Biochemist: The target is the transcriptional repressor DicA from Eubacteriales: MLDLYKNIKERRLALKMSQDTLAELTGYKDRSSIAKIEKGDVDISESKIRDFAKALKTTPQELMGWDEPEKPTTIAAHFDGDEYTPEELDEIKAFAEFVKSKRK

The starting minibinder is: SGRLERLQRRLRRLTRIFDTLMAIIRNLKRAGADPAKISEYIDLASEAFDEILETEKAIRREMQ

Predicted structure:
Amino acid sequence: MLDLYKNIKERRLALKMSQDTLAELTGYKDRSSIAKIEKGDVDISESKIRDFAKALKTTPQELMGWDEPEKPTTIAAHFDGDEYTPEELDEIKAFAEFVKSKRK
Amino acid sequence: SGRLERLQRRLRRLTRIFDTLMAIIRNLKRAGADPAKISEYIDLASEAFDEILETEKAIRREMQ
Repeated sequence: MLDLYKNIKERRLALKMSQDTLAELTGYKDRSSIAKIEKGDVDISESKIRDFAKALKTTPQELMGWDEPEKPTTIAAHFDGDEYTPEELDEIKAFAEFVKSKRK
Repeated sequence: SGRLERLQRRLRRLTRIFDTLMAIIRNLKRAGADPAKISEYIDLASEAFDEILETEKAIRREMQ
């Protein structure tokens, strides 16, 4: 269960899906419910885990992190994220600073 | 058209940021990186995605 909620969030983002859409697909009232779940503030039942897996086009095992990728190191961790241009990384740093300032 | 152009530039920038963050997350997961580090990038990607949705709404309003 350790990564369940982060996996839900990551998978939703990978599908470019809004929290409102995910709420609709899983029977939750609105995106604030999804936000709490993705933060780990609210537990979800096993039946709900299956609803999320269906909505996110994956399996409960993958969401729970039990379905360890058959080839988790096929890419061999080359570059550790070094494939990005310096300009792209500078944009990320600037955005991170913006997000930090917005929090306070 | 000036405001619309600024919004479209913002959308392009946010999209680059989001796509780069998602690629970083994928590479870190495949490398077996620290989950806390991966989580930091997931949270940043979520912020960028929310900004994209807000910017798209603003563009739609401007075009009406």

How does it sit?

Structural biologist: Its two helices meet the target's L13 region on one side and Y84, I92 and F95 on the other, with salt bridges alongside. All structures and outcomes here are computed predictions focused on the interface, not measurements.

Biochemist: What do binder edits A48M and E51N do?

Structural biologist: Both original residues touch target F95, and E51 pairs with target K102. The predicted effect is negative, with no reliable placement. Crowding or the lost charge could be responsible.

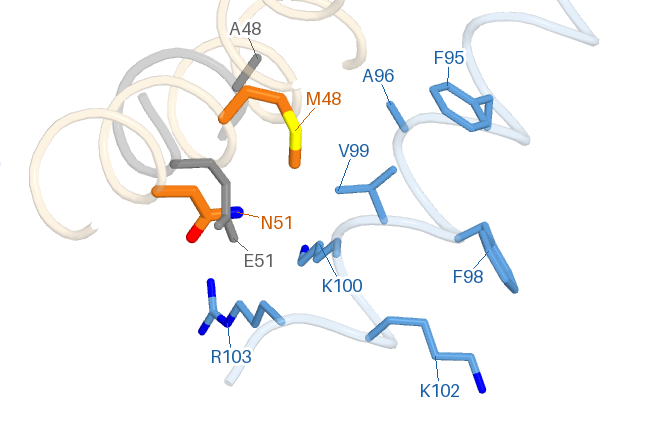
A48M and E51N near target F95 and K102, with old side chains gray, new ones orange and target residues blue. Here and below, any dashes link polar atoms that lie close in one sampled model; some don't hold up in repeat predictions, and the text doesn't count them.

Biochemist: And T20M with E47D?

Structural biologist: T20 contacts target Y84 and I92; E47 contacts target F95 and V99. The modelled interface improves greatly, making this the current lead. M20 also reaches target E88, while D47 keeps the same partners. Methionine's longer, nonpolar chain may fill the site better, though neither edit is isolated.

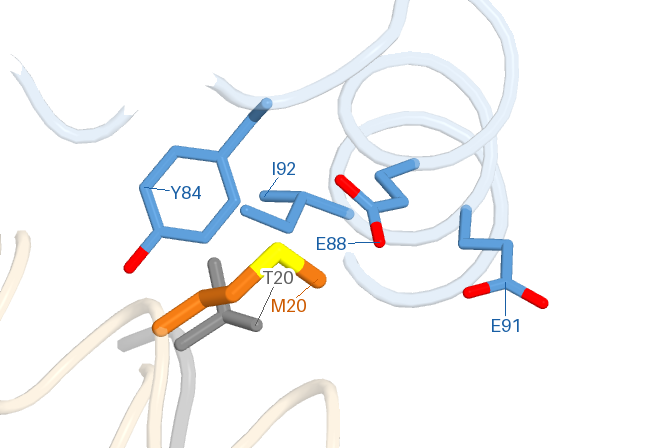
T20M beside target Y84, E88 and I92.

Biochemist: How about M22L, L44F, D47P and E51H?

Structural biologist: M22 meets target L13 and A14. The others share target F95, with E51 also bridging to target K102. A large loss is predicted, and the docking is uncertain. Proline may disrupt the second helix, among other possible causes.

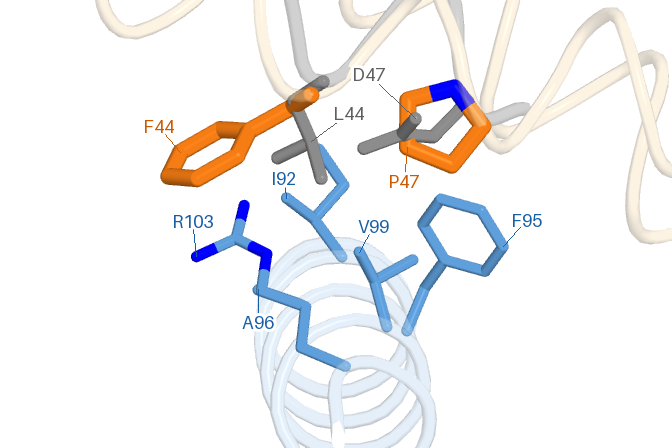
L44F and D47P overlaid on the earlier pose, near target F95 and V99.

Biochemist: M20L with R61E?

Structural biologist: M20 touches target Y84, E88 and I92; R61 has no lasting partner. This candidate is predicted to be beneficial and becomes the current lead. L20 keeps those contacts, binder L21 regains target I92, and binder N27 hydrogen-bonds to target E83 and Y84. Leucine may seat the helix better, although R61E could contribute.

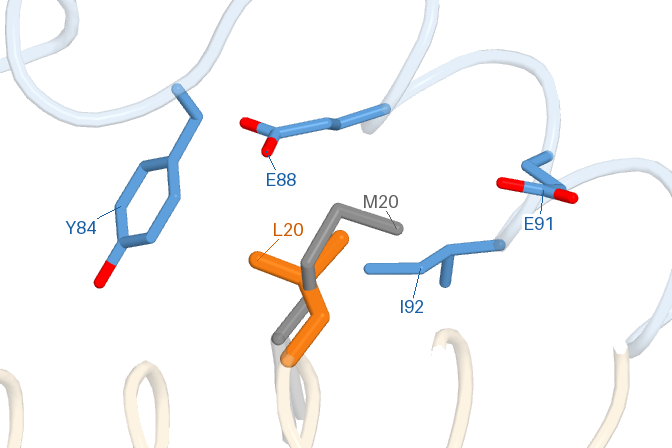
M20L among target Y84, E88 and I92.

Biochemist: What about L14N, A23R, I24Y and F49R?

Structural biologist: L14 lies against target F95, A23 grazes target Y84, I24 rests on it, and F49 spans target L13, K16 and M17. The set is predicted to be severely damaging. R23 and Y24 contact Y84, but N14 scarcely reaches F95 and R49 retains only L13. Lost hydrophobic coverage probably matters.

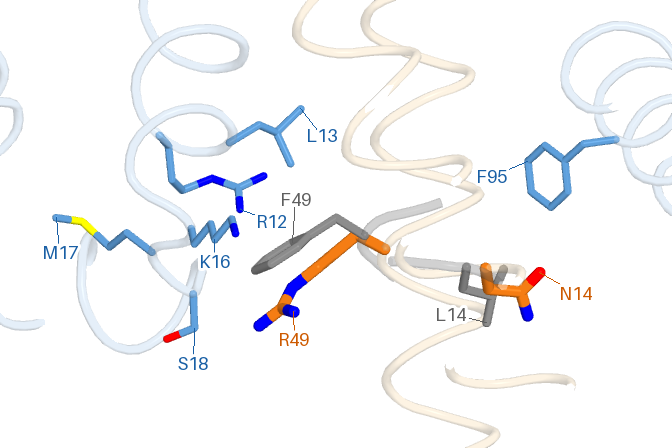
F49R and L14N with target L13, K16, M17 and F95.

Biochemist: Suppose we take A23S and E54A.

Structural biologist: A23 and E54 only brush target Y84 and K102, respectively. The modelled interface deteriorates sharply. S23 gains a hydrogen bond to Y84 and A54 has no steady partner, which hardly explains so large a loss.

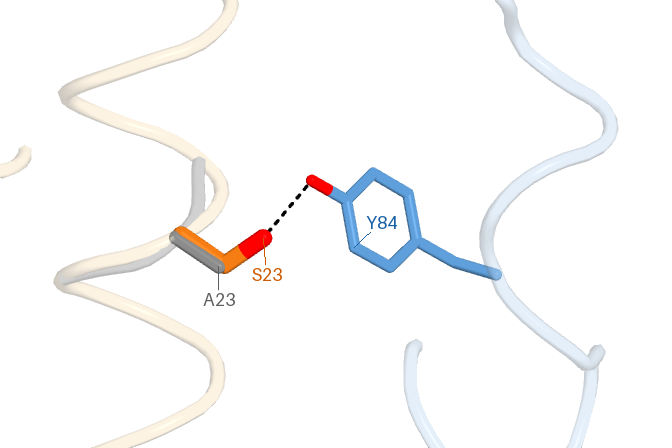
A23S beside target Y84.

Biochemist: N27R and F49I?

Structural biologist: N27 hydrogen-bonds to target E83 and Y84, while F49 covers target L13, K16 and M17. The predicted effect is strongly negative, leaving no dependable pose. Arginine may be too long for those bonds, or isoleucine a poor substitute for a flat ring.

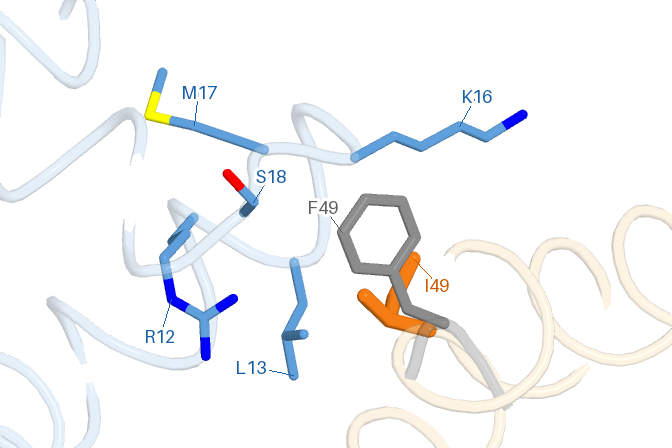
F49I near target L13, K16 and M17.

Biochemist: What happens with I17K and D47Q?

Structural biologist: I17 touches target E91 and F95; D47 touches target F95 and V99 and pairs with target R103. Together they are predicted to be highly deleterious, with the binder's position unresolved. Placing charge against F95 may be costly, as may removing the salt bridge.

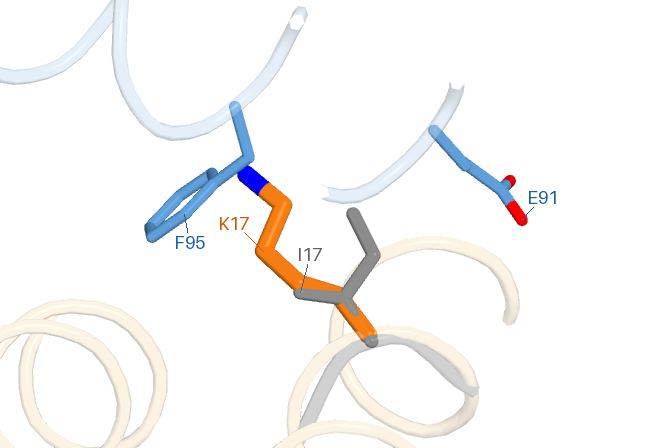
I17K overlaid on the earlier pose, near target E91 and F95.

Biochemist: And D43N, A45S, L53G and E54D?

Structural biologist: D43 bridges to target K6 and K9, and L53 touches target S18. A45 and E54 skim target L13 and K102. The result is a predicted loss. N43 keeps only a hydrogen bond to K9, S45 still skims L13, and G53 and D54 lack steady contacts. Weaker charge pairing or a helix loosened by glycine could account for it.

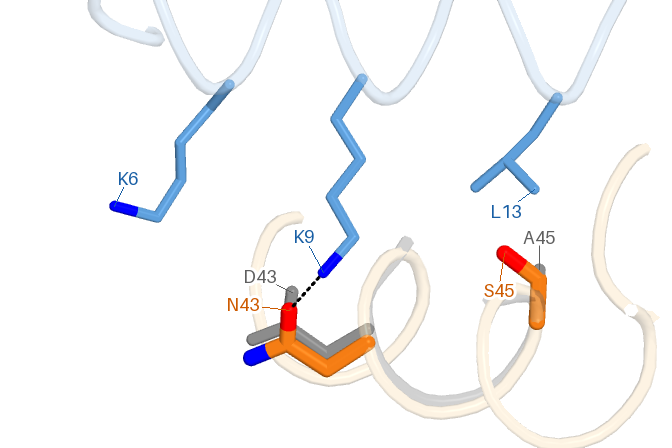
D43N and A45S near target K6, K9 and L13.

Biochemist: I38M with A45F?

Structural biologist: I38 rests against target L2, and A45 just reaches target L13. The pair is predicted to be very damaging, and no trustworthy arrangement emerges. Phenylalanine may need more room than alanine leaves.

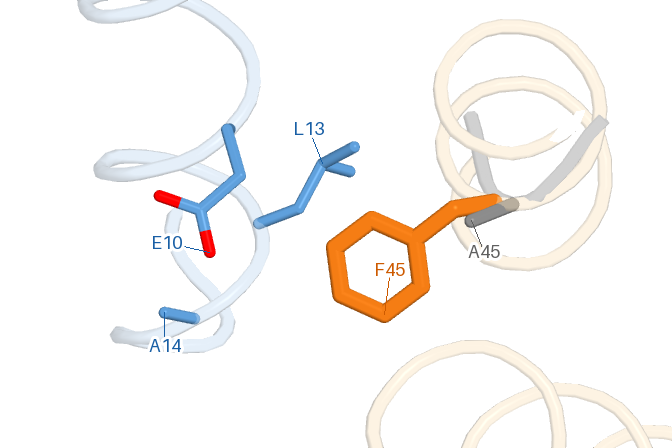
A45F overlaid on the earlier pose, near target E10, L13 and A14.

Biochemist: What of R13Y and S46V?

Structural biologist: Binder R13 lightly touches target E91; S46 sits against target L13. Here the prediction is a heavy loss, without a credible docking. Valine's branching may fit poorly in this helix, though the cause is unclear.

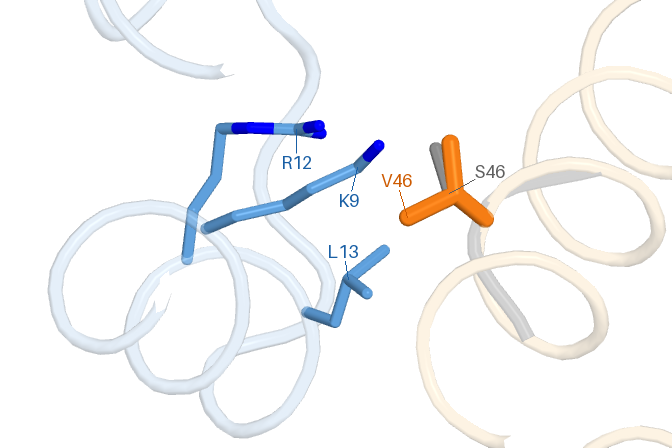
S46V overlaid on the earlier pose, near target K9, R12 and L13.

Biochemist: F18Y plus D19N?

Structural biologist: F18 contacts target L13 and K16, and D19 grazes K16. The modelled interface deteriorates badly. Y18 keeps both contacts and hydrogen-bonds to L13's backbone, while N19 still grazes K16. Burying a hydroxyl or removing the charge might hurt, but the contacts show no clear cause.

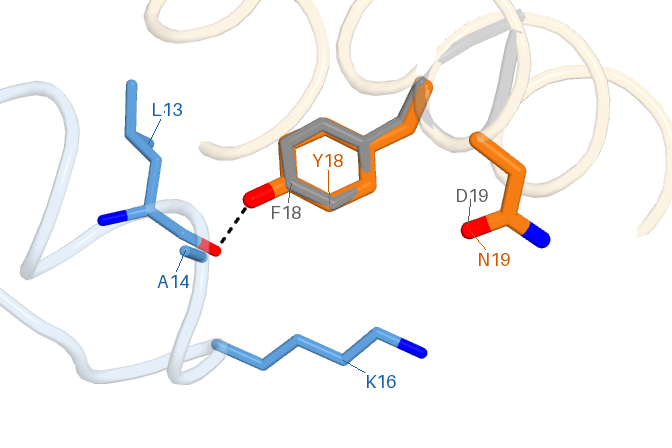
F18Y and D19N beside target L13 and K16.

Biochemist: And F18H with L20R?

Structural biologist: F18 has those same partners, and L20 meets target Y84, E88 and I92. The predicted effect is heavily negative. H18 trades packing against L13 for a backbone hydrogen bond, and R20 loses I92. Both sites seem to prefer nonpolar side chains.

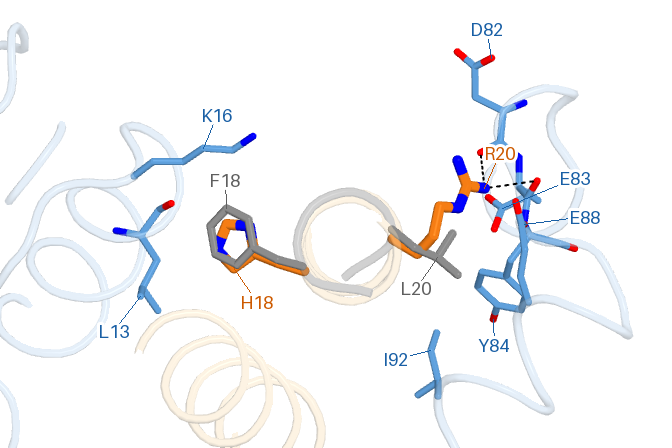
L20R and F18H with target Y84, E88, I92, L13 and K16.

Biochemist: How do T15N, A23S, I25V and F49Y fare?

Structural biologist: T15 has no steady partner, A23 and I25 brush target Y84 and E10, and F49 covers target L13, K16 and M17. The combination is predicted to be advantageous and becomes the current lead. Y49 keeps that coverage and hydrogen-bonds to K16's backbone; S23 touches and hydrogen-bonds to Y84. N15 and V25 change little. The added bonds may help, though A23S also appeared in a losing candidate.

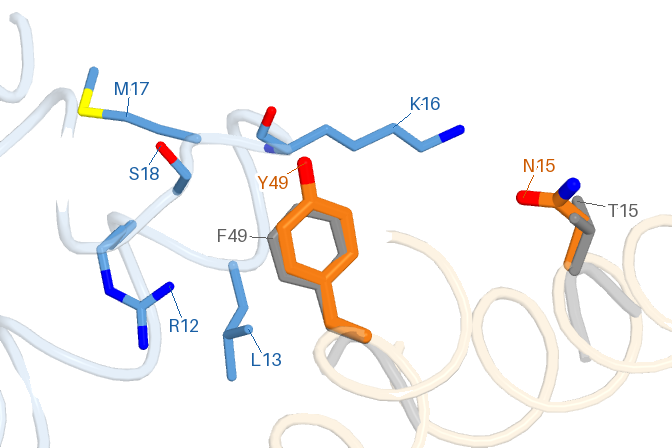
F49Y and T15N, shown with target L13, K16 and M17.

Biochemist: P35M with A45I?

Structural biologist: P35 touches target M1, and A45 skims target L13. A large loss is predicted. M35 shifts to target K6 and I45 presses against L13, while binder M22 loses L13 and binder D19 its bridge to target K16. Extra bulk may displace neighbouring contacts.

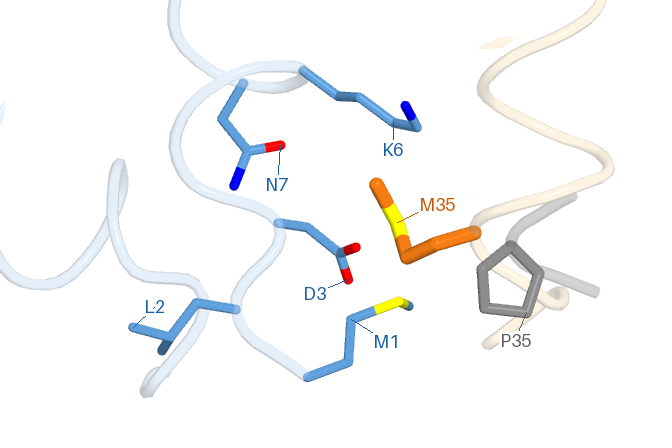
P35M near target M1 and K6.

Biochemist: And P35K with L44Y?

Structural biologist: P35 meets target M1; L44 contacts target F95, A96 and V99. This is predicted to be deleterious. K35 finds no steady partner, Y44 keeps only A96, and binder L14 and E51 lose F95. Tyrosine may fit this hydrophobic patch less well than leucine.

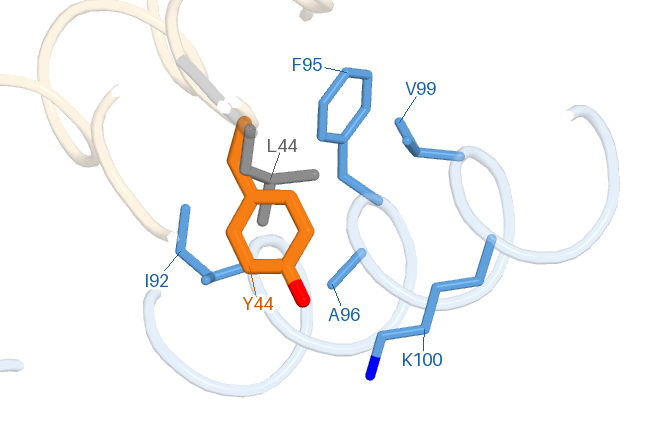
L44Y beside target F95, A96 and V99.

Biochemist: Which design comes out best?

Structural biologist: The one carrying T15N, T20L, A23S, I25V, E47D, F49Y and R61E, with a confidently modelled interface and a large predicted gain over the start: SGRLERLQRRLRRLNRIFDLLMSIVRNLKRAGADPAKISEYIDLASDAYDEILETEKAIREEMQ

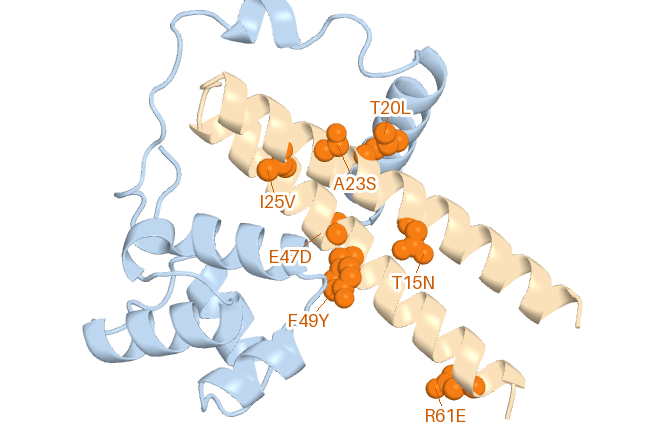
The final complex, with the target pale blue, the binder pale orange and changed side chains as orange spheres.

Biochemist: So what does this target want?

Structural biologist: The predictions favor hydrophobic coverage of both regions: binder L14, I17, L44 and A48 around target F95, L20 and L21 against target I92, and F18, M22 and an aromatic residue at 49 around target L13. Binder P35 and I38 cover the target's N-terminus.

Around these, they favor binder D43 facing target K6 and K9, acids at 47 and 51 near the target's basic C-terminus, and S23 and N27 hydrogen-bonding to target Y84.

They disfavor charged or polar replacements at binder 14, 17, 18 and 20, rings at 44, bulk at 45, and proline at 47. An extra hydrogen bond guarantees no gain. Since every candidate combines edits, each single-position preference remains an inference.